# Minibinder mutations against Sebaldella [ribosomal protein bS18]-alanine N-acetyltransferase

The target is [ribosomal protein bS18]-alanine N-acetyltransferase from Sebaldella.

Target sequence: MEVLISEKIKDYDNIIKIHNLYFDNKWQPNDIENMNRTENYGFIVIKKDNEIAAYLISYDTLDSIDLFEIAVDSSYHGQGMGTILLKTLSEKNRNRDIFLEVSEDNEKALLLYKKNNFKQISLRKNYYKDNKSAIIMVRKYDN

Starting binder: RSSSSNPLEEDELEIYIAGLVRHGVDDPEELLEIVAEEFDLDDPELFEFFLEVLESYGFDVSDLR

The predicted pose of the binder on its target:
Amino acid sequence: MEVLISEKIKDYDNIIKIHNLYFDNKWQPNDIENMNRTENYGFIVIKKDNEIAAYLISYDTLDSIDLFEIAVDSSYHGQGMGTILLKTLSEKNRNRDIFLEVSEDNEKALLLYKKNNFKQISLRKNYYKDNKSAIIMVRKYDN
Amino acid sequence: RSSSSNPLEEDELEIYIAGLVRHGVDDPEELLEIVAEEFDLDDPELFEFFLEVLESYGFDVSDLR
Repeated sequence: MEVLISEKIKDYDNIIKIHNLYFDNKWQPNDIENMNRTENYGFIVIKKDNEIAAYLISYDTLDSIDLFEIAVDSSYHGQGMGTILLKTLSEKNRNRDIFLEVSEDNEKALLLYKKNNFKQISLRKNYYKDNKSAIIMVRKYDN
Repeated sequence: RSSSSNPLEEDELEIYIAGLVRHGVDDPEELLEIVAEEFDLDDPELFEFFLEVLESYGFDVSDLR
């Protein structure tokens, strides 16, 4: 198992495949290529068996970090990969806060974030088309 | 250590507010509640700085004074 950190991702077919299995807004190669052209995106990737098993995409706002997307291939669930991704992001950004938004009905992600020092700070009601709320969470940096 | 109004704390407060606003927190009373959990806004200098930051985003802070 290998953890890779980069500002650009070349072997992104597996990322697109994982994304398109779990999210309604489908990606094509150009979506990743646009992220690669943007200096602010960051990628943390876990490789296992010569394939991408999990990934995290971040956005550097220069003041703080936004967690843009995190996903683990279902074949690799239950191996702590979400925690490895979040710990890696936190270690890279010890001196900055990390913000995220997550659907209130995504219980697995909420538990993962809470275990990794994210706390709910606000709720945006009726954020999604199905009237579900987005929970805003932050991981405060250590001083 | 000196008062809660030091330059590093003011920078940290401003950055935290920027993140909250970026994620859609736009009610001054809610911003006060959230920020007060992380910063000592009983300090009048830091509280005034907090209000100034909110005003810089165009928020009406008259109900917080």

All structures and outcomes here are computed predictions, not experimental measurements.

## Step 1: R22T

Binder Arg22, on helix 1, lies against target Thr61, hydrogen-bonds to Ser64 and forms a salt bridge with Asp66. With R22T, the binder is predicted to hold the target far more loosely than the starting design, which remains the reference. No reliable pose emerges. Threonine probably lacks both the reach and the charge to engage this polar patch.

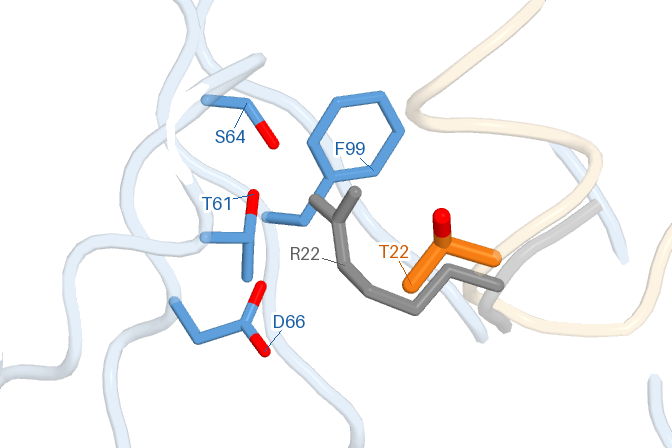
R22T near target Thr61, Ser64, Asp66 and Phe99, with the old side chain gray, the new one orange and target residues blue. The close-ups each come from a single predicted structure, whose polar contacts are dashed; some don't hold up in repeat predictions, and the text doesn't count them.

## Step 2: Y16F

Binder Tyr16, also on helix 1, rests on target Phe99, Val138 and Lys140. Y16F has essentially no predicted effect, and the reference stands. Phenylalanine keeps all three contacts, suggesting that the ring does the work and the hydroxyl is dispensable.

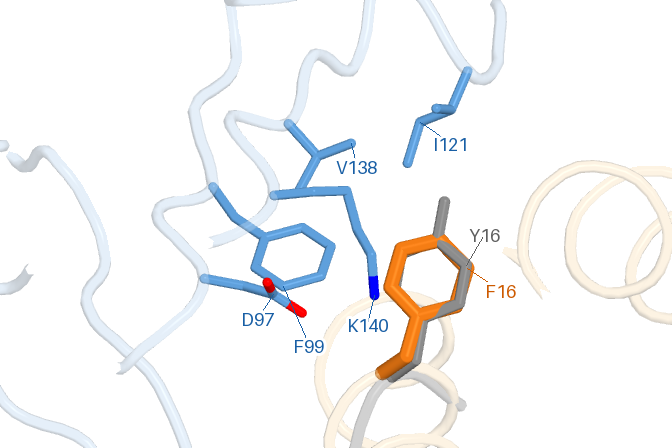
Y16F beside target Phe99, Val138 and Lys140.

## Step 3: Y16Q, G24E, E30Y

Binder Tyr16 changes together with loop residue Gly24, which grazes target Arg124, and helix 2 residue Glu30, which hydrogen-bonds to target Ser122. In short, much worse binding is expected, and the reference stays. The variant has no dependable pose. Losing the ring at 16 is a plausible cause, but either other mutation could contribute.

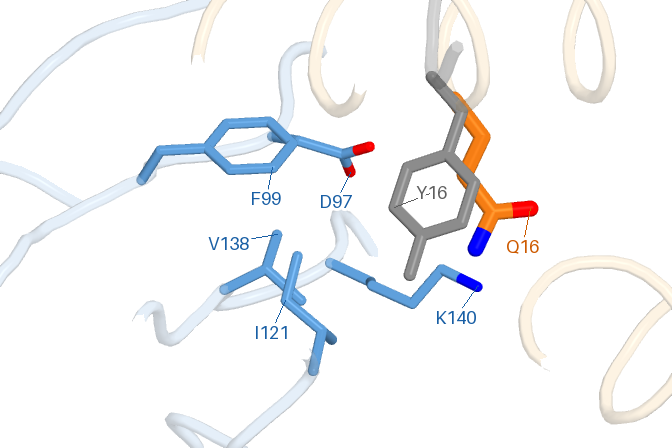
Y16Q near target Phe99, Val138 and Lys140.

## Step 4: I15N

Binder Ile15, on helix 1, sits against target Asp63. Upon I15N, the complex is predicted to form more readily, and this design becomes the reference. Asn15 keeps that contact, while binder Ala18 now meets Asp63, Leu20 reaches target Phe99, and Arg22 adds a hydrogen bond to target Thr61. A polar amide probably suits the acidic neighbor better than a branched hydrocarbon, letting the helix settle.

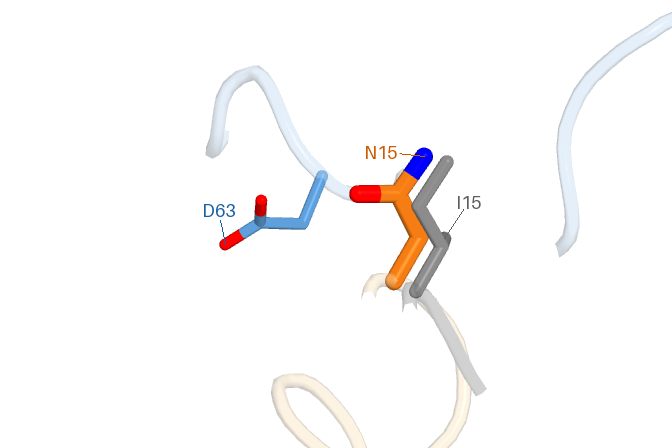
I15N beside target Asp63.

## Step 5: D11Q, E30D, E38A

Binder Asp11, on helix 1, has no lasting target contact. On helix 2, Glu30 bonds to target Ser122, while Glu38 pairs with target Lys119 and leans on Lys140. The predicted verdict is reduced binding, so the reference holds. Gln11 stays clear of the target, Asp30 loses its bond, and Ala38 keeps only Lys140. Both replacements may be too short for their polar partners, though their effects cannot be separated.

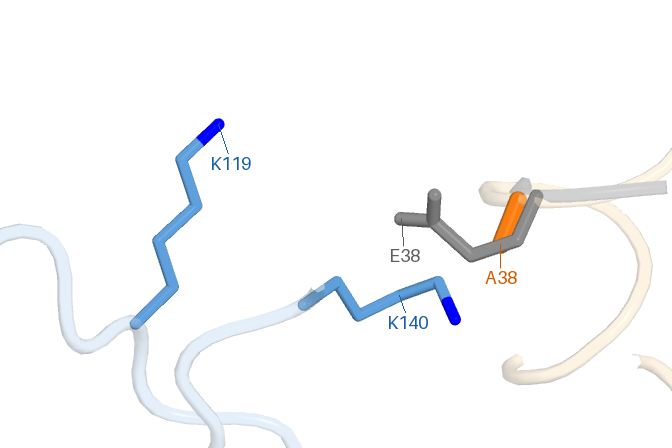
E38A near target Lys119 and Lys140.

## Step 6: N15M, Y16E, E38V

These mutations replace binder Asn15 at target Asp63, Tyr16 on the Phe99 surface, and Glu38 at Lys119 and Lys140. The modelled binder holds the target far more loosely, leaving the reference in place. No trustworthy pose is found. A polar neighbor, an aromatic ring and a salt bridge all go at once, so no single cause stands out.

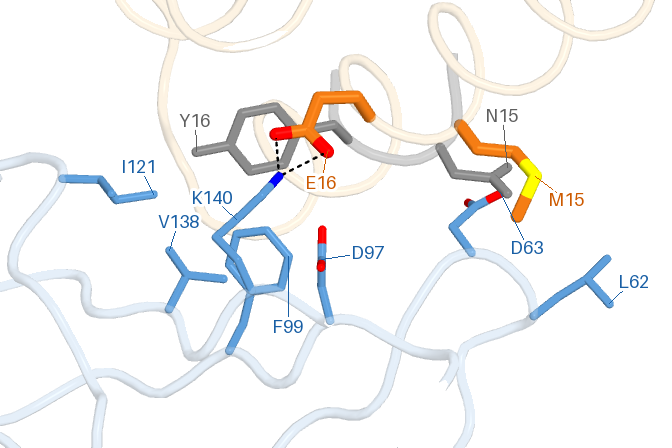
Y16E and N15M near target Asp63, Phe99, Val138 and Lys140.

## Step 7: E12N, I17V

On helix 1, binder Glu12 touches and hydrogen-bonds to target Tyr141, while Ile17 has no stable target contact. The pair is computed to be favorable, and both mutations enter the reference. Asn12 preserves both interactions, and Val17 stays off the interface. The contacts do not explain the gain or show which mutation supplies it.

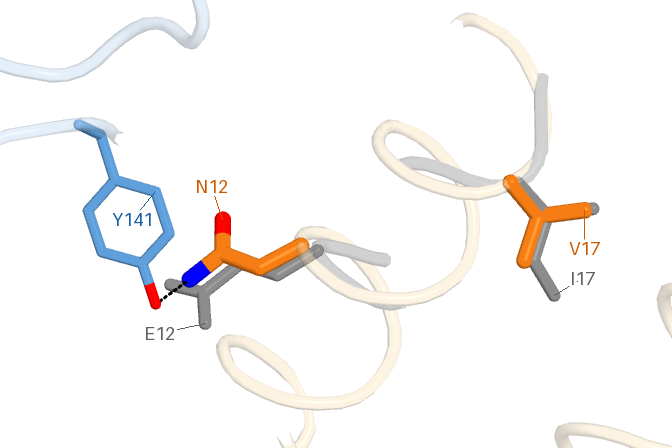
E12N and I17V, shown with target Tyr141.

## Step 8: I34T

Binder Ile34, on helix 2, makes a hydrophobic contact with target Ile121. The short version for I34T is likely no change in predicted binding, and the reference keeps isoleucine. Thr34 only brushes Ile121, so close packing here appears to contribute little.

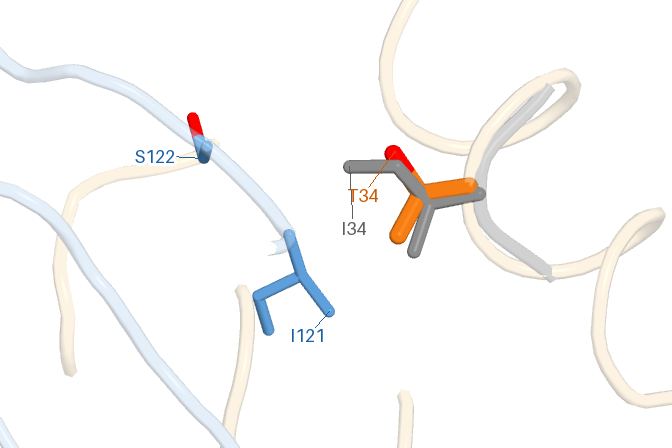
I34T near target Ile121 and Ser122.

## Step 9: N15G

Binder Asn15 lies against target Asp63. After N15G, the complex is expected to form less readily, and the reference is retained. Gly15 scarcely reaches Asp63, and binder Arg22 loses its hydrogen bond to target Thr61. The gain from I15N therefore seems to involve more than removing bulk, although glycine may also loosen the helix.

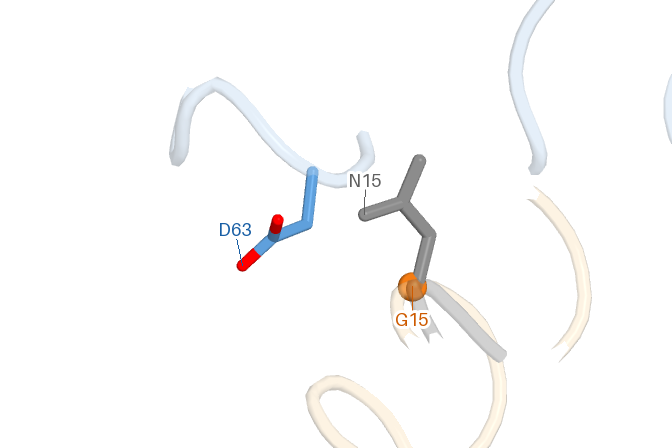
N15G beside target Asp63.

## Step 10: G24F, E30D, I34M

In the reference, binder Gly24 hydrogen-bonds through its backbone to target Arg124, Glu30 bonds to Ser122, and Ile34 touches Ile121. The computed verdict on this trio is greatly reduced binding, and it is dropped. The complex has no convincing pose. Phenylalanine might crowd the loop or disfavor a backbone shape open to glycine, but its effect is not isolated.

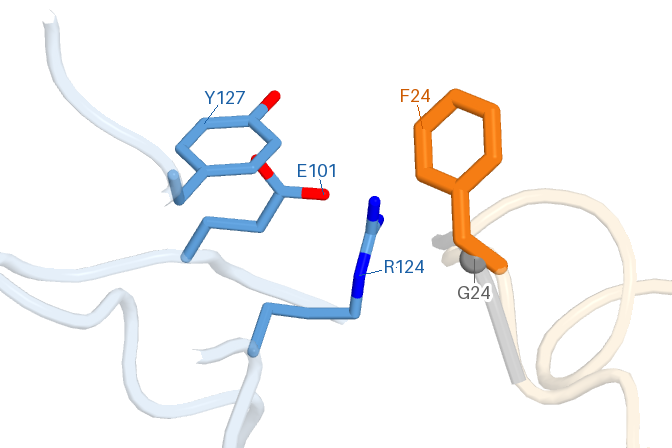
G24F near target Glu101, Arg124 and Tyr127.

## Step 11: E38K

Binder Glu38 forms a salt bridge with target Lys119 and rests on Lys140. With E38K, the binder is predicted to bind far more loosely, so the reference stays. Lys38 instead pairs with target Asp97 and touches Tyr141, while binder Tyr16 loses target Val138 and Lys140. A positive charge beside two lysines probably shifts the binder, and the new salt bridge does not compensate.

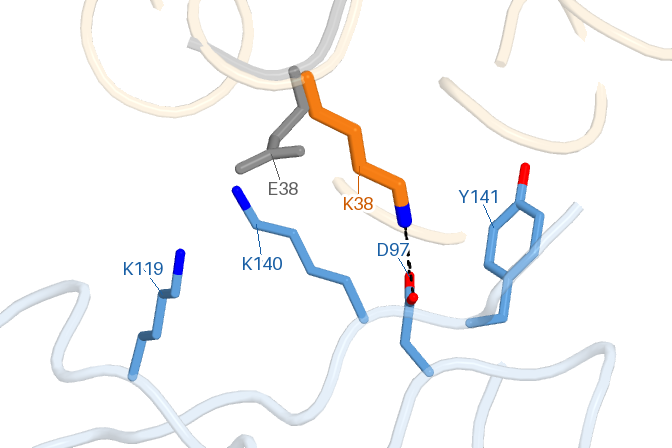
E38K among target Asp97, Lys119, Lys140 and Tyr141.

## Step 12: R22N, G24D

Binder Arg22 engages target Thr61, Ser64 and Asp66, and the Gly24 backbone bonds to target Arg124. The pair is unfavorable in the prediction and is not carried forward. Asn22 makes only a hydrogen bond to Asp66, and Asp24 hardly touches Arg124 despite their opposite charges. The thinner polar network likely explains the decline, with either mutation possibly responsible.

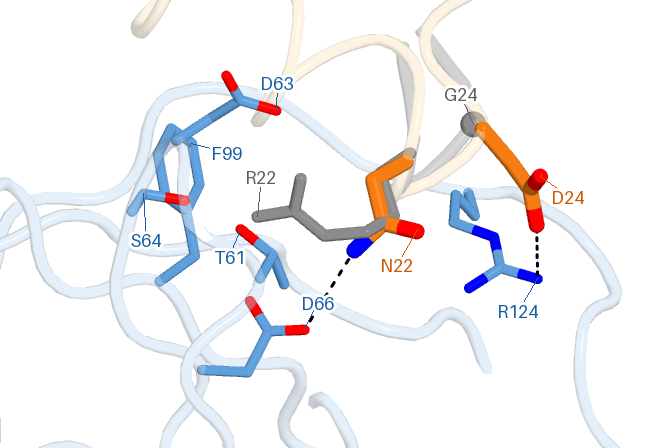
R22N and G24D near target Thr61, Ser64, Asp66 and Arg124.

## Step 13: Y16D, G19W, L20M

All three positions are on binder helix 1. Tyr16 covers target Phe99, Val138 and Lys140, Gly19 skims Ser64 and Phe99, and Leu20 meets Phe99 and Ile121. In brief, far worse binding is expected, and the reference is unchanged. No reliable pose results. Aspartate removes the ring at 16, and tryptophan may not fit where the helix passes so close to the target.

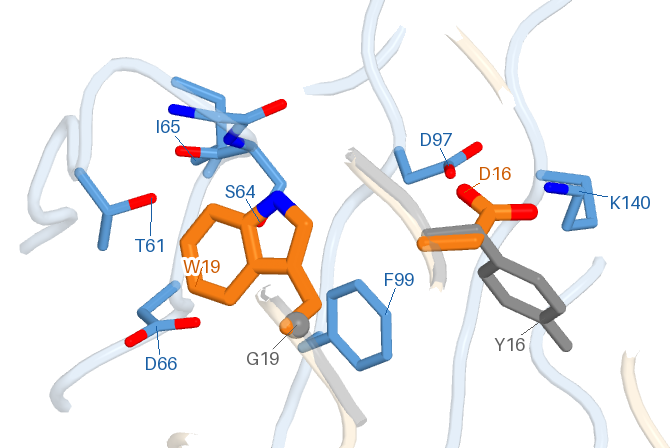
Y16D and G19W, laid onto the earlier design's pose, near target Ser64, Asp97, Phe99 and Lys140.

## Step 14: R22Y

Binder Arg22 hydrogen-bonds to target Thr61 and Ser64 and pairs with Asp66. Upon R22Y, the modelled complex forms much less readily, and the reference keeps arginine. Tyr22 lies against Thr61 and Asp66 but makes none of those bonds. Taken with the threonine and asparagine variants, this suggests that the site needs arginine's charge and hydrogen bonding, which bulk cannot replace.

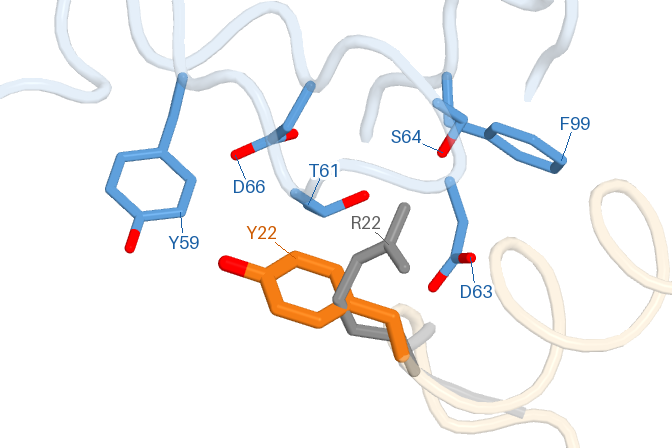
R22Y beside target Thr61, Ser64 and Asp66.

## Step 15: E14K, Y16F, V25I

Binder Glu14, on helix 1, has no persistent target contact, Tyr16 rests on target Phe99, Val138 and Lys140, and loop residue Val25 grazes target Ser122. The verdict is improved predicted binding, and all three mutations join the reference. Lys14 stays off the interface, Phe16 keeps the ring contacts, and Ile25 sits more fully against Ser122. Y16F alone was neutral earlier, so the added packing or the charge reversal may be responsible, but neither is tested alone.

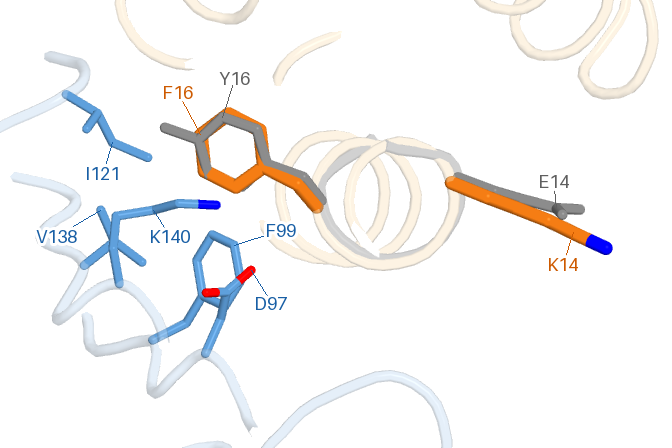
Y16F and E14K, shown with target Phe99, Val138 and Lys140.

## Step 16: I34L, E38Q

Binder Ile34 contacts target Ile121, and Glu38 engages Lys119 and Lys140. This variant is predicted to bind more loosely, and the reference holds. Leu34 keeps Ile121, but Gln38 retains only Lys140, and binder Phe16 loses target Val138. Since position 34 tolerated threonine, the uncompensated loss of the salt bridge is the likelier cause.

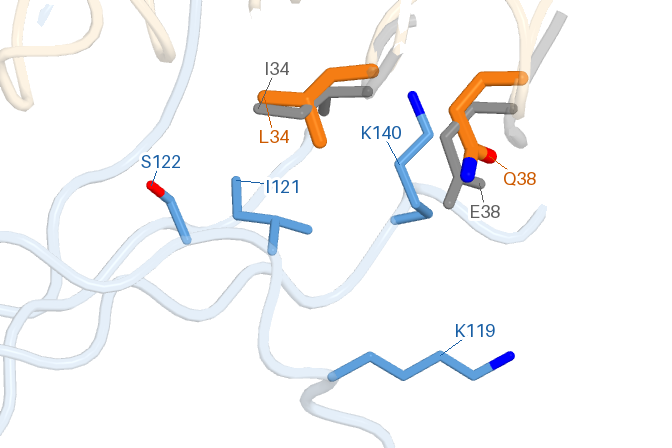
E38Q and I34L near target Lys119, Ile121 and Lys140.

## Step 17: S4Y, E38F

Binder Ser4, in the N-terminal loop, makes no regular target contact, while Glu38 pairs with target Lys119 and touches Lys140. The two mutations have about no computed effect and are not adopted. Tyr4 stays clear, Phe38 spreads over target Lys119, Ile121 and Lys140, and binder Glu37 takes over the salt bridge to Lys119. Added packing and the substitute acid plausibly offset the loss of Glu38.

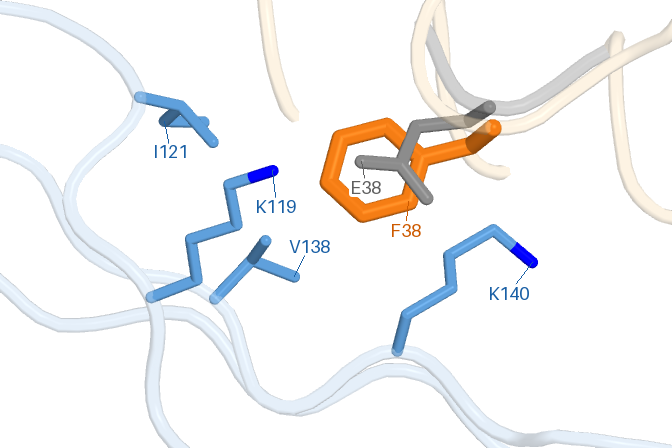
E38F beside target Lys119, Ile121, Val138 and Lys140.

## Step 18: N15V, A18Y, I25Y

Binder Asn15 and Ala18 both touch target Asp63, and Ile25 lies on Ser122. The short version is much worse predicted binding, with the reference left as it is. The variant finds no dependable pose. Valine restores a branched hydrocarbon beside Asp63, and either tyrosine may be too large, so the cause remains open.

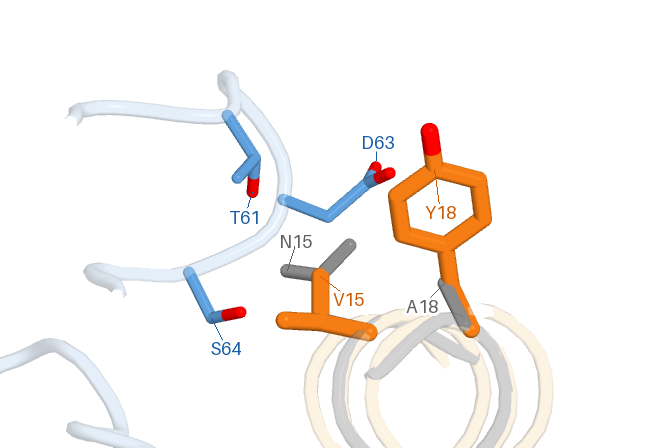
A18Y and N15V, laid onto the earlier design's pose, near target Thr61, Asp63 and Ser64.

## Step 19: N12L, F16G

Binder Asn12 touches and hydrogen-bonds to target Tyr141, and Phe16 covers Phe99, Val138 and Lys140. After these mutations, the complex is predicted to form far less readily, and the reference stands. Leu12 touches Tyr141 without the bond, and Gly16 only skims Asp97 and Phe99. Binder Ile34 loses target Ile121, and Glu38 switches its salt bridge from Lys119 to Lys140. Removing the ring probably unseats both helices, though N12L may contribute.

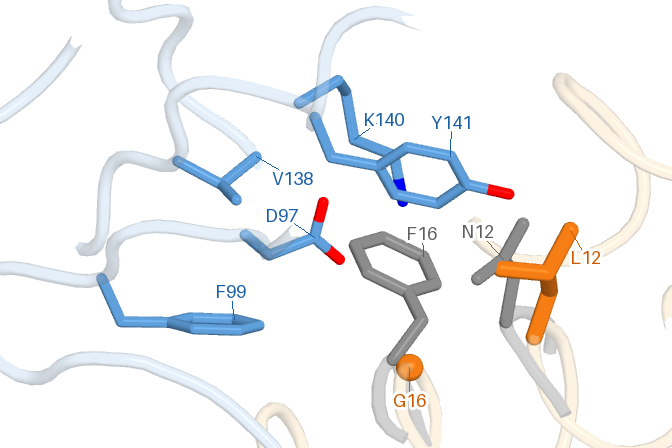
F16G and N12L near target Asp97, Phe99, Val138, Lys140 and Tyr141.

## Final design

The best design is the reference from step 15, carrying E12N, E14K, I15N, Y16F, I17V and V25I. Its interface is modelled with confidence, and its predicted binding is far better than that of the starting design.

Final binder: RSSSSNPLEEDNLKNFVAGLVRHGIDDPEELLEIVAEEFDLDDPELFEFFLEVLESYGFDVSDLR

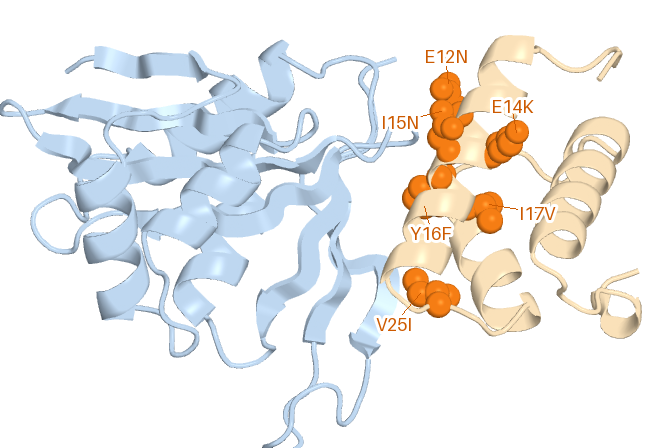
The whole final complex, with the target pale blue, the binder pale orange and side chains that differ from the start as orange spheres.

## What the predictions favor

On binder helix 1, the predictions favor arginine at 22 for target Thr61, Ser64 and Asp66, and an aromatic ring at 16 over target Phe99, Val138 and Lys140. Phenylalanine and tyrosine both serve there; every variant without the ring fares far worse, though each carries other mutations. Asparagine is preferred to isoleucine or glycine at 15, beside target Asp63, and asparagine at 12 maintains the bond to target Tyr141. Binder His23 bonds to target Asp66 and Glu101 and touches Phe99 and Ile136, but is never varied.

In the binder loop, the favored design has Gly24 against target Arg124 and Ile25 against Ser122. On helix 2, Glu30 reaches both of those target residues, and position 34 is comparatively tolerant. Position 38 favors glutamate for target Lys119, although phenylalanine appears workable when binder Glu37 supplies the salt bridge.

The predictions argue most directly against replacing binder Arg22 or putting lysine at 38. Bulky residues at 18, 19 and 24, tyrosine at 25 and aspartate at 30 also look risky, though that evidence comes only from combined mutations.